Redesigning a minibinder against a GSCFA family protein

The target is a GSCFA family protein from Alphaproteobacteria, possibly just one domain of it: MADNPYASGQDYQFWRRAVSRTEAHLVDPVTHPKFTLSRDDRIATAGSCFAQHISKRLGALGFNYFVPEAGTGLSAEECARGQYGVFSARYGNLYTVHQLNQLFGEAMRGEQKHETVWQREDGRFVDPYRPTVAPEGYGSPEEVAAAREEHLGFVRKVFTEADIFVFTLGLTEAWRSTEDGAVFPLAPGVAGGAFDETRHEFHNFDIDETRAELAAFLDRLREVNPEVKVLLTVSPVPLIATYEDRHVLVSTNYSKSVLRVAAQAACDASDRVDYFPSYEIITGSPTGGMYFEDDSREVNSVGVAHAMRSFVGAYTEDGGDRADMGLGQEDAEAYQDVAGIICDEEEVDRSVSS

The starting minibinder is: MSELEKLRKIVIEEGKKKAEKYDGRIGELLLEIAEESEDKEFFEKVYKEFEKEYGGEIKHLKKEEPKQFLKLLATIFMWFLKQYLLRR

The two are predicted to dock like this:
């Protein structure tokens, strides 16, 4: 009788059983959810552009997708144009762990940034930390400041009132202020502002920095919201560009590896923090690239469907068996058709395309 | 109209639409997908090969995503058809 450590292992622990002998569409790498979402939980979302699929699916299934910054009083067209409801608040893409922690400090602790406004080439003004949320721009720096203060009020509600906070980890490459270390979602000059090498620098966050910042954010969040549960996931979307002097495929692998390890450390430190493997589902070798569009970057509808099926099955109390209101599939189809995915990174590619 | 015929029309329409997003080889391949799918015999032949290999996924998508079934099926079949055309 074999008494080695692997003899009592579960099927999902063995590659041949869980992956090789399983059809690709049936590979489900979620094993031990730490918690589930209920219909009454206020579920907030933030992160890179892939997070928008989670937001849309939760809304379509009739969960309490928590959107304090909903654009009350605006038309549906105004809300879509202004990115209301894309995430729980109108913060745009939060690509790095530093941006999340930075936003928390600004909203909850009054931590101010020195660079508070960017001007576009058309003379209009934008918020440097969400330069794409107002496509028309603002008429003055004072309007930017007022809009940001209103926004931060809603961000405070997200952090203090969410029951579940879902964060999609995007990347580690950043442009930041040399004065105060403030990180921008896009390099100055891409969607406003002007690059100035005396005031702006590139930084690629490493594992030690990322772990420390994620731990700090989670500790600070718990101080203002002691019962909050956090679901972390790594975005499967590769970097649009790298500023490192190396191939973007290599830089993507580095960034995703840093994020994956940091997420694991956070999960190991708390029973209230869990990891959803969207990166593994979408990019894993079993699918052979089938879950990407022809650019090998955008996730296609089949990949999204697989990831969302796994998410719903593991993290909802009914396992995806909605109260049969007839809302899920019809709403998901209509929702997918009405709202595109907003990826601020695409501004980088657009800015240098020929 | 049969389910397969609906799928064929979606593939043709999506091939043309997506080709507008890309230039060069990607755009040309997407147009080829649309053009080859106009041939009913070719389309049905390739779909039979797809069905042999991905029958489990077709059944699964239909069960789990009934309202999106044809759109999702078109997406994965276009991926398969792309592979098919690249290797012939």
């Amino acid at each position: 009788m074999a008494d080695n450590p692997y003899a009592s292992g579960q099927d999902y622990q063995f590659w041949r059983r869980a992956v090789s002998r399983t059809e690709a569409h049936l590979v489900d790498p979620v094993t031990h959810p730490k918690f589930t979402l209920s219909r009454d939980d206020r579920i907030a979302t933030a992160g890179s552009c892939f997070a928008q699929h989670i937001s849309k699916r939760l809304g379509a299934l009739g969960f309490n997708y928590f959107v304090p910054e909903a654009g009350t009083g605006l038309s549906a067209e105004e809300c879509a144009r202004g990115q209301y409801g894309v995430f729980s608040a109108r913060y745009g893409n939060l690509y790095t762990v530093h941006q999340l922690n930075q936003l928390f400090g600004e909203a909850m602790r009054g931590e101010q940034k020195h660079e508070t406004v960017w001007q576009r080439e058309d003379g209009r003004f934008v918020d440097p930390y969400r330069p794409t949320v107002a496509p028309e721009g603002y008429g003055s720096p004072e309007e930017v400041a007022a809009a940001r203060e209103e926004h931060l009020g809603f961000v405070r509600k997200v952090f203090t009132e969410a029951d579940i906070f879902v964060f999609t980890l995007g990347l580690t490459e950043a442009w930041r202020s040399t004065e105060d270390g403030a990180v921008f979602p896009l390099a100055p000059g891409v969607a406003g502002g002007a690059f100035d090498e005396t005031r702006h620098e590139f930084h690629n966050f490493d594992i030690d920095e990322t772990r420390a910042e994620l731990a700090a954010f989670l500790d600070r969040l718990r101080e203002v919201n002691p019962e909050v549960k956090v679901l972390l996931t790594v975005s499967p979307v590769p970097l649009i560009a790298t500023y490192e002097d190396r191939h973007v495929l290599v830089s993507t692998n580095y960034s995703k590896s840093v994020l994956r390890v940091a997420a694991q450390a956070a999960c190991d430190a708390s029973d209230r923090v869990d990891y959803f493997p969207s990166y593994e589902i979408i990019t894993g070798s079993p699918t052979g690239g089938m879950y990407f569009e022809d650019d090998s970057r955008e996730v296609n509808s089949v990949g999204v469907a697989h990831a969302m099926r796994s998410f719903v099955g593991a993290y909802t109390e009914d396992g995806g068996d909605r109260a049969d209101m007839g809302l899920g599939q019809e709403d998901a189809e209509a929702y997918q058709d009405v709202a595109g995915i907003i990826c601020d990174e695409e501004e980088v590619d657009r800015s240098v395309s020929s | 109209m049969s389910e397969l015929e609906k799928l064929r029309k979606i593939v043709i329409e999506e091939g043309k639409k997506k080709a507008e997003k890309y230039d060069g080889r990607i755009g040309e391949l997407l147009l080829e997908i649309a053009e080859e799918s106009e041939d009913k015999e070719f389309f049905e032949k390739v779909y039979k090969e797809f069905e042999k290999e991905y029958g489990g996924e077709i059944k699964h998508l239909k069960k789990e995503e009934p309202k999106q079934f044809l759109k999702l099926l078109a997406t994965i079949f276009m991926w398969f058809l792309k592979q098919y055309l690249l290797r012939r």

Every structure and binding outcome here comes from a prediction model, and none has been measured.

The first mutant is G56H/E64S. In the starting binder, G56 makes a backbone hydrogen bond to the target's H25, and E64, on the same third helix, lies against the target's R309. The prediction places this mutant about level with the start, which remains the parent, the design to build on and beat. H56 rests on the target's E23, S64 only grazes R309, and the binder's H60 loses its hydrogen bond to R309. The gains and losses may simply cancel.

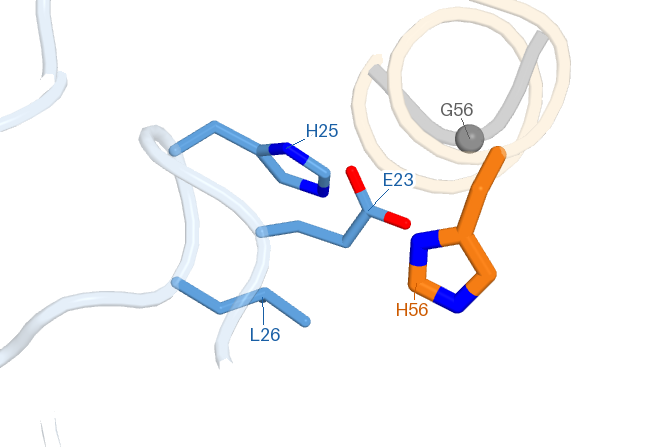
G56H beside the target's E23, H25 and L26, with the old side chain in gray, the new one in orange and target residues in blue. Here and below, any dashes link polar atoms that lie close in one sampled model; the text counts only contacts that most of the models share.

Next is E57M, also in the third helix, where the glutamate leans on the target's H25. With this replacement, the binder is expected to bind more readily. Methionine keeps the H25 contact and also reaches the target's M290. A flexible, nonpolar side chain probably suits the space between a histidine ring and another methionine better than a carboxylate, which is costly to take out of water. E57M becomes the parent.

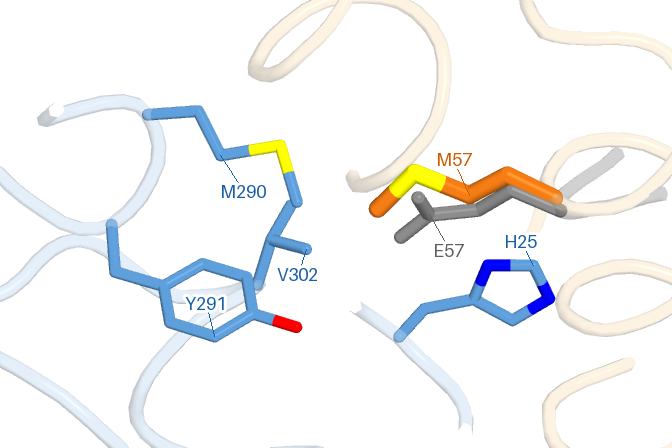
E57M with the target's H25, M290, Y291 and V302.

K18R/M57N/H60E changes three contact residues. K18, in the first helix, forms a salt bridge with the target's E293. M57 touches H25 and M290, while H60 sits against the target's H25 and L26 and hydrogen bonds to R309. From what the model says, the combination likely weakens binding a great deal. No reliable pose emerges, so there are no new contacts to read. Losing both the methionine and the ring beside H25 is a plausible cause, but the three replacements cannot be separated.

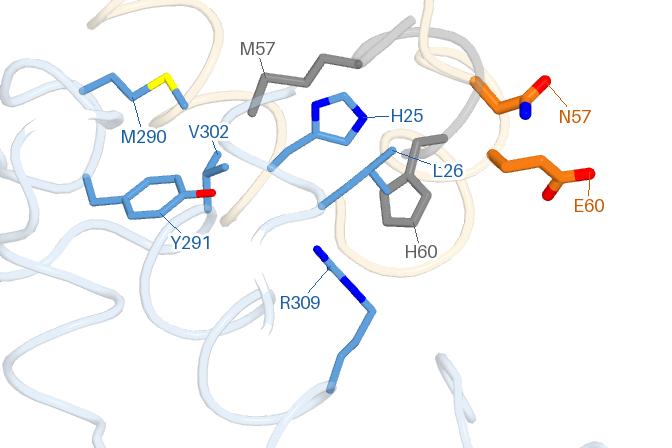
M57N and H60E laid onto the parent's pose, with the target's H25, L26, M290, Y291, V302 and R309.

K59E/H60F/E64Y stays within the third helix. K59 has no lasting contact with the target, H60 touches H25, L26 and R309, and E64 lies against R309. The prediction puts this mutant far below the parent. The model cannot place it with confidence, and it is unclear whether the charge reversal, either new ring or their combination is responsible.

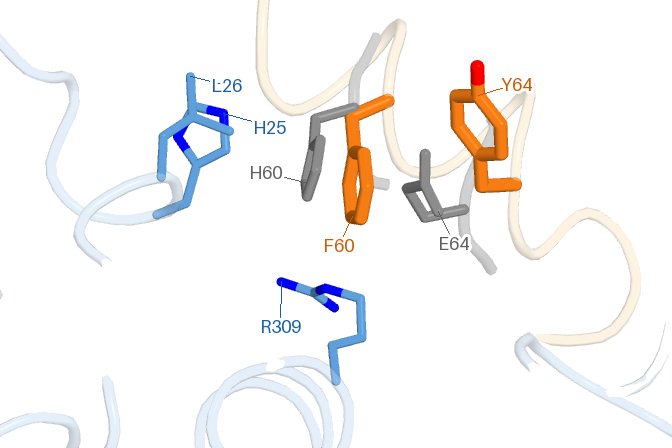
H60F and E64Y laid onto the parent's pose, near the target's H25, L26 and R309.

W79H moves to the binder's fourth helix, where the tryptophan rests on the target's M290. The binder is now predicted to bind less readily, so the parent stays. Histidine still touches M290, which suggests that the quality of the contact matters: a smaller, more polar ring is probably a poorer partner for a greasy methionine.

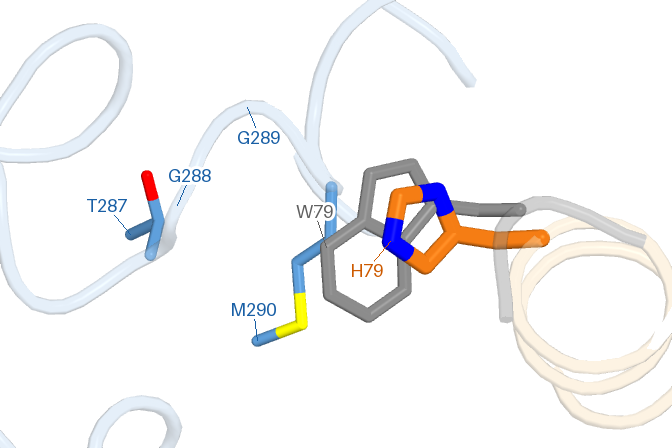
W79H beside the target's T287, G288, G289 and M290.

In Y22H/M57Y/T75Y, the binder's loop residue Y22 starts out against the target's D294 and D295, and M57 against H25 and M290. T75, in the fourth helix, touches the target's N300 and V302 and hydrogen bonds to S301. According to the model, binding likely suffers badly. H22 holds no stable contact, and Y75 touches S301 and V302 but gives up N300 and the hydrogen bond. Y57 keeps both of the methionine's partners and adds a hydrogen bond to the target's Y291. Elsewhere the binder's Y54, H60 and I76 gain packing on M290, R309 and V302, respectively. The losses at 22 and 75 may outweigh all this, though no single replacement can be blamed.

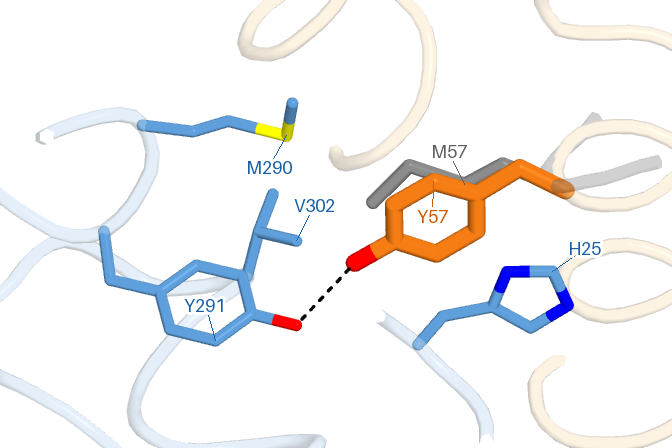
M57Y with the target's H25, M290, Y291 and V302.

P66G alters the loop between the binder's third and fourth helices, at a proline with no persistent target contact. The mutant lands far below the parent in the prediction, without a dependable pose. Contacts do not explain this. Proline restricts the backbone and glycine frees it, so the likely cause is a loop that no longer holds its neighbors in position.

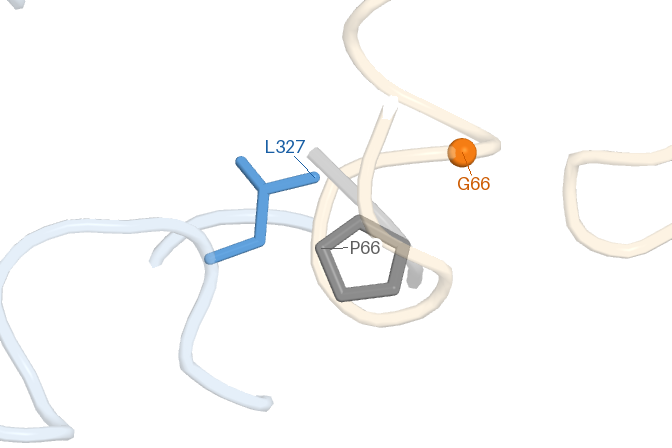
P66G laid onto the parent's pose, near the target's L327.

L30F/Q68N pairs a second-helix leucine that touches the target's D294 with a loop glutamine that touches the target's Y335. With both replaced, the binder is expected to bind much less readily. The model finds no convincing pose. A bulkier ring could crowd D294 and a shorter amide could fall short of Y335, but this mutant cannot distinguish the two.

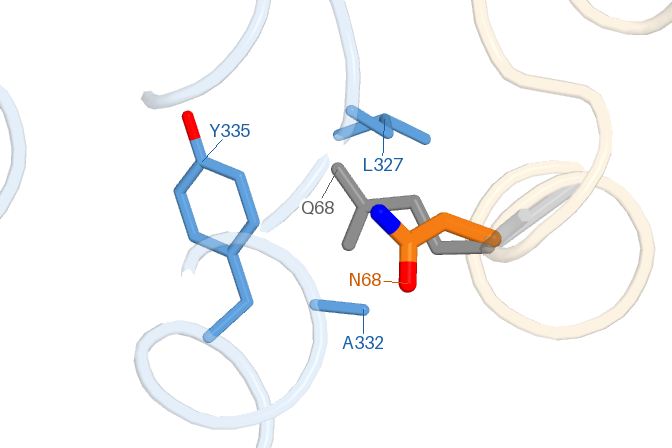
Q68N laid onto the parent's pose, with the target's L327, A332 and Y335.

In I26Y/E65D, the binder's second-helix I26 only brushes D294. Its loop residue E65 forms a salt bridge with R309 in the current parent, while also sitting near the like charge of the target's D331. The model says this pair likely diminishes binding sharply. Y26 still only brushes D294, and D65 has no lasting contact, although H60 and I76 gain packing on R309 and V302. Aspartate keeps the charge but is one carbon shorter, so lost reach is a reasonable guess, with I26Y not ruled out.

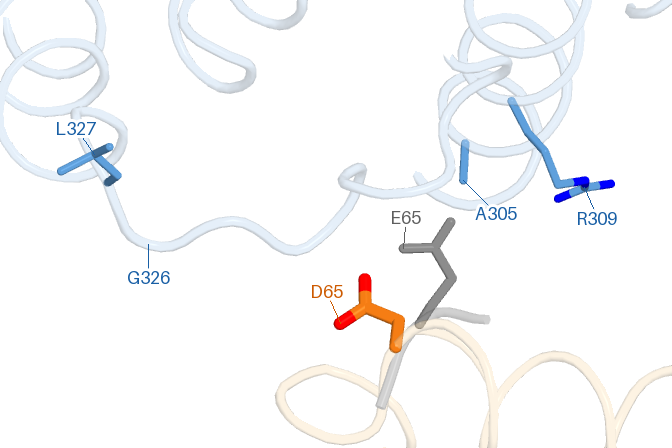
E65D with the target's A305, R309, G326 and L327.

H60W/K67H/Q68N changes the third helix and the loop after it. H60 touches H25 and L26 and hydrogen bonds to R309, K67 lies against the target's G328, and Q68 against Y335. The prediction ranks this mutant above the parent. W60 spans the target's H25, A305, H306 and R309, H67 lies along its L327, G328 and Q329, and N68 shifts to its A332. The binder's M57 also reaches V302, and E64 gains a salt bridge with R309.

The broad tryptophan ring plausibly bridges the H25 patch and the helix carrying R309, though the credit belongs to the trio. Q68N is evidently tolerable here, which casts some suspicion on L30F in the earlier pair. All three replacements join E57M in the new parent.

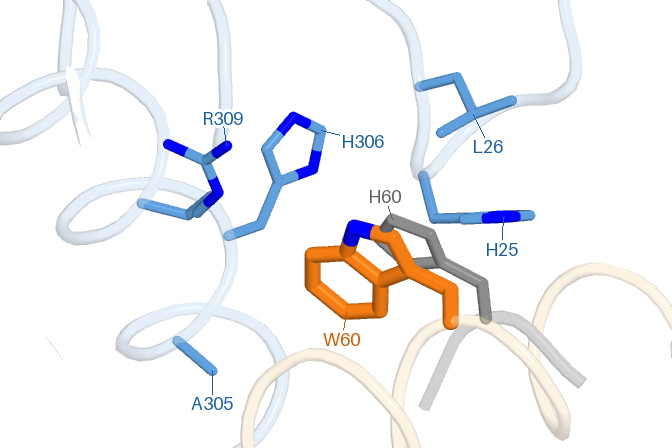
H60W with the target's H25, L26, A305, H306 and R309.

E64Y/L72E removes one glutamate and introduces another. E64 lies against R309 and forms a salt bridge with it, while L72, in the fourth helix, touches S301 and V302. The binder is now predicted to bind more readily. Y64 loses the salt bridge but stays against R309, and aromatic rings often pair well with arginine. E72 keeps both of the leucine's contacts and adds a hydrogen bond to S301, whose hydroxyl suits a polar partner. Either could drive the gain, and both are carried forward. E64Y also appeared in K59E/H60F/E64Y, so its companions seem to matter.

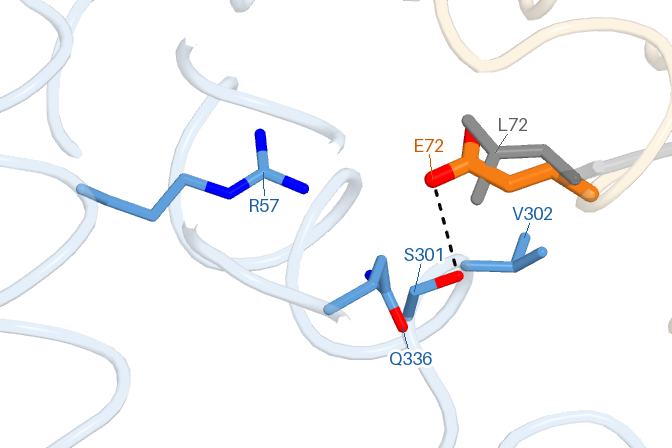
L72E with the target's R57, S301, V302 and Q336.

W79F replaces a tryptophan that, in this parent, covers the target's G289 and M290. Going by the model, it likely makes little difference to binding, and the parent keeps W79. Phenylalanine touches the same two residues. Together with W79H, this suggests that the site needs a hydrophobic ring more than it needs tryptophan's full size.

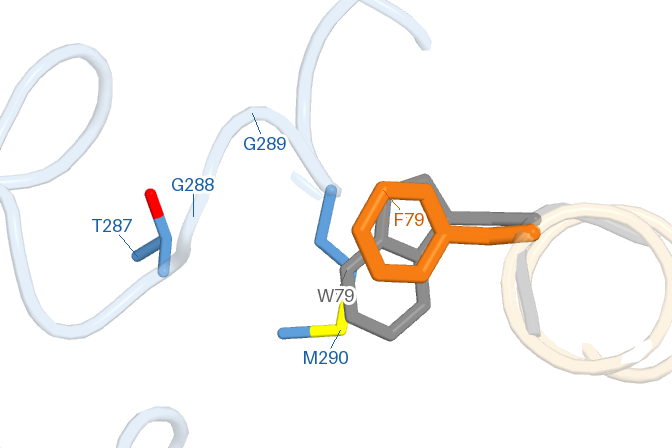
W79F beside the target's T287, G288, G289 and M290.

E65N changes a loop glutamate that now forms a salt bridge with the target's R57 and rests on A305. The prediction drops this mutant far below the parent. N65 only skims A305 and L327, and other contacts go too: M57 with V302, H67 with G328, and the packing of E72 on S301. The glutamate probably anchors the surrounding interface. Both replacements tried here are shorter and both lose the salt bridge, which suggests that reach matters along with charge.

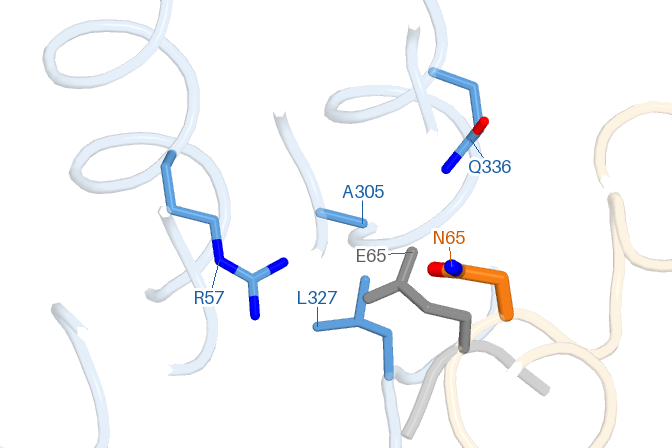
E65N with the target's R57, A305, L327 and Q336.

The best design overall is E57M/H60W/E64Y/K67H/Q68N/L72E, which has a confidently modelled interface and is predicted to bind far better than the start: MSELEKLRKIVIEEGKKKAEKYDGRIGELLLEIAEESEDKEFFEKVYKEFEKEYGGMIKWLKKYEPHNFLKELATIFMWFLKQYLLRR

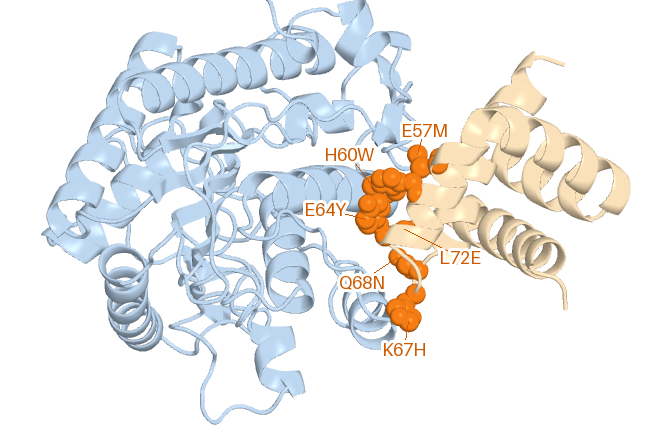
The whole final complex, with the target in pale blue, the binder in pale orange and side chains that differ from the start as orange spheres.

For this target, the predictions favor nonpolar packing around its H25, M290 and V302, with a methionine at binder position 57 and a hydrophobic ring, tryptophan or phenylalanine, at 79. The binder's L61, T75 and I76 also surround V302. Single replacements further support a long acidic side chain at 65, able to reach a target arginine, and a proline at 66.

With support only from combinations, the predictions favor tryptophan at 60 across the target's H25 and A305 to R309, tyrosine at 64 against R309, histidine at 67 along L327 to Q329, asparagine at 68 and glutamate at 72 beside S301. The target's acidic E293 to D295 loop is met by the binder's K18 and K82, which form salt bridges, and by Y22 and L30, though none of these was tested alone. The changes to avoid are a small polar ring at 79, a shorter side chain at 65 and a flexible glycine at 66.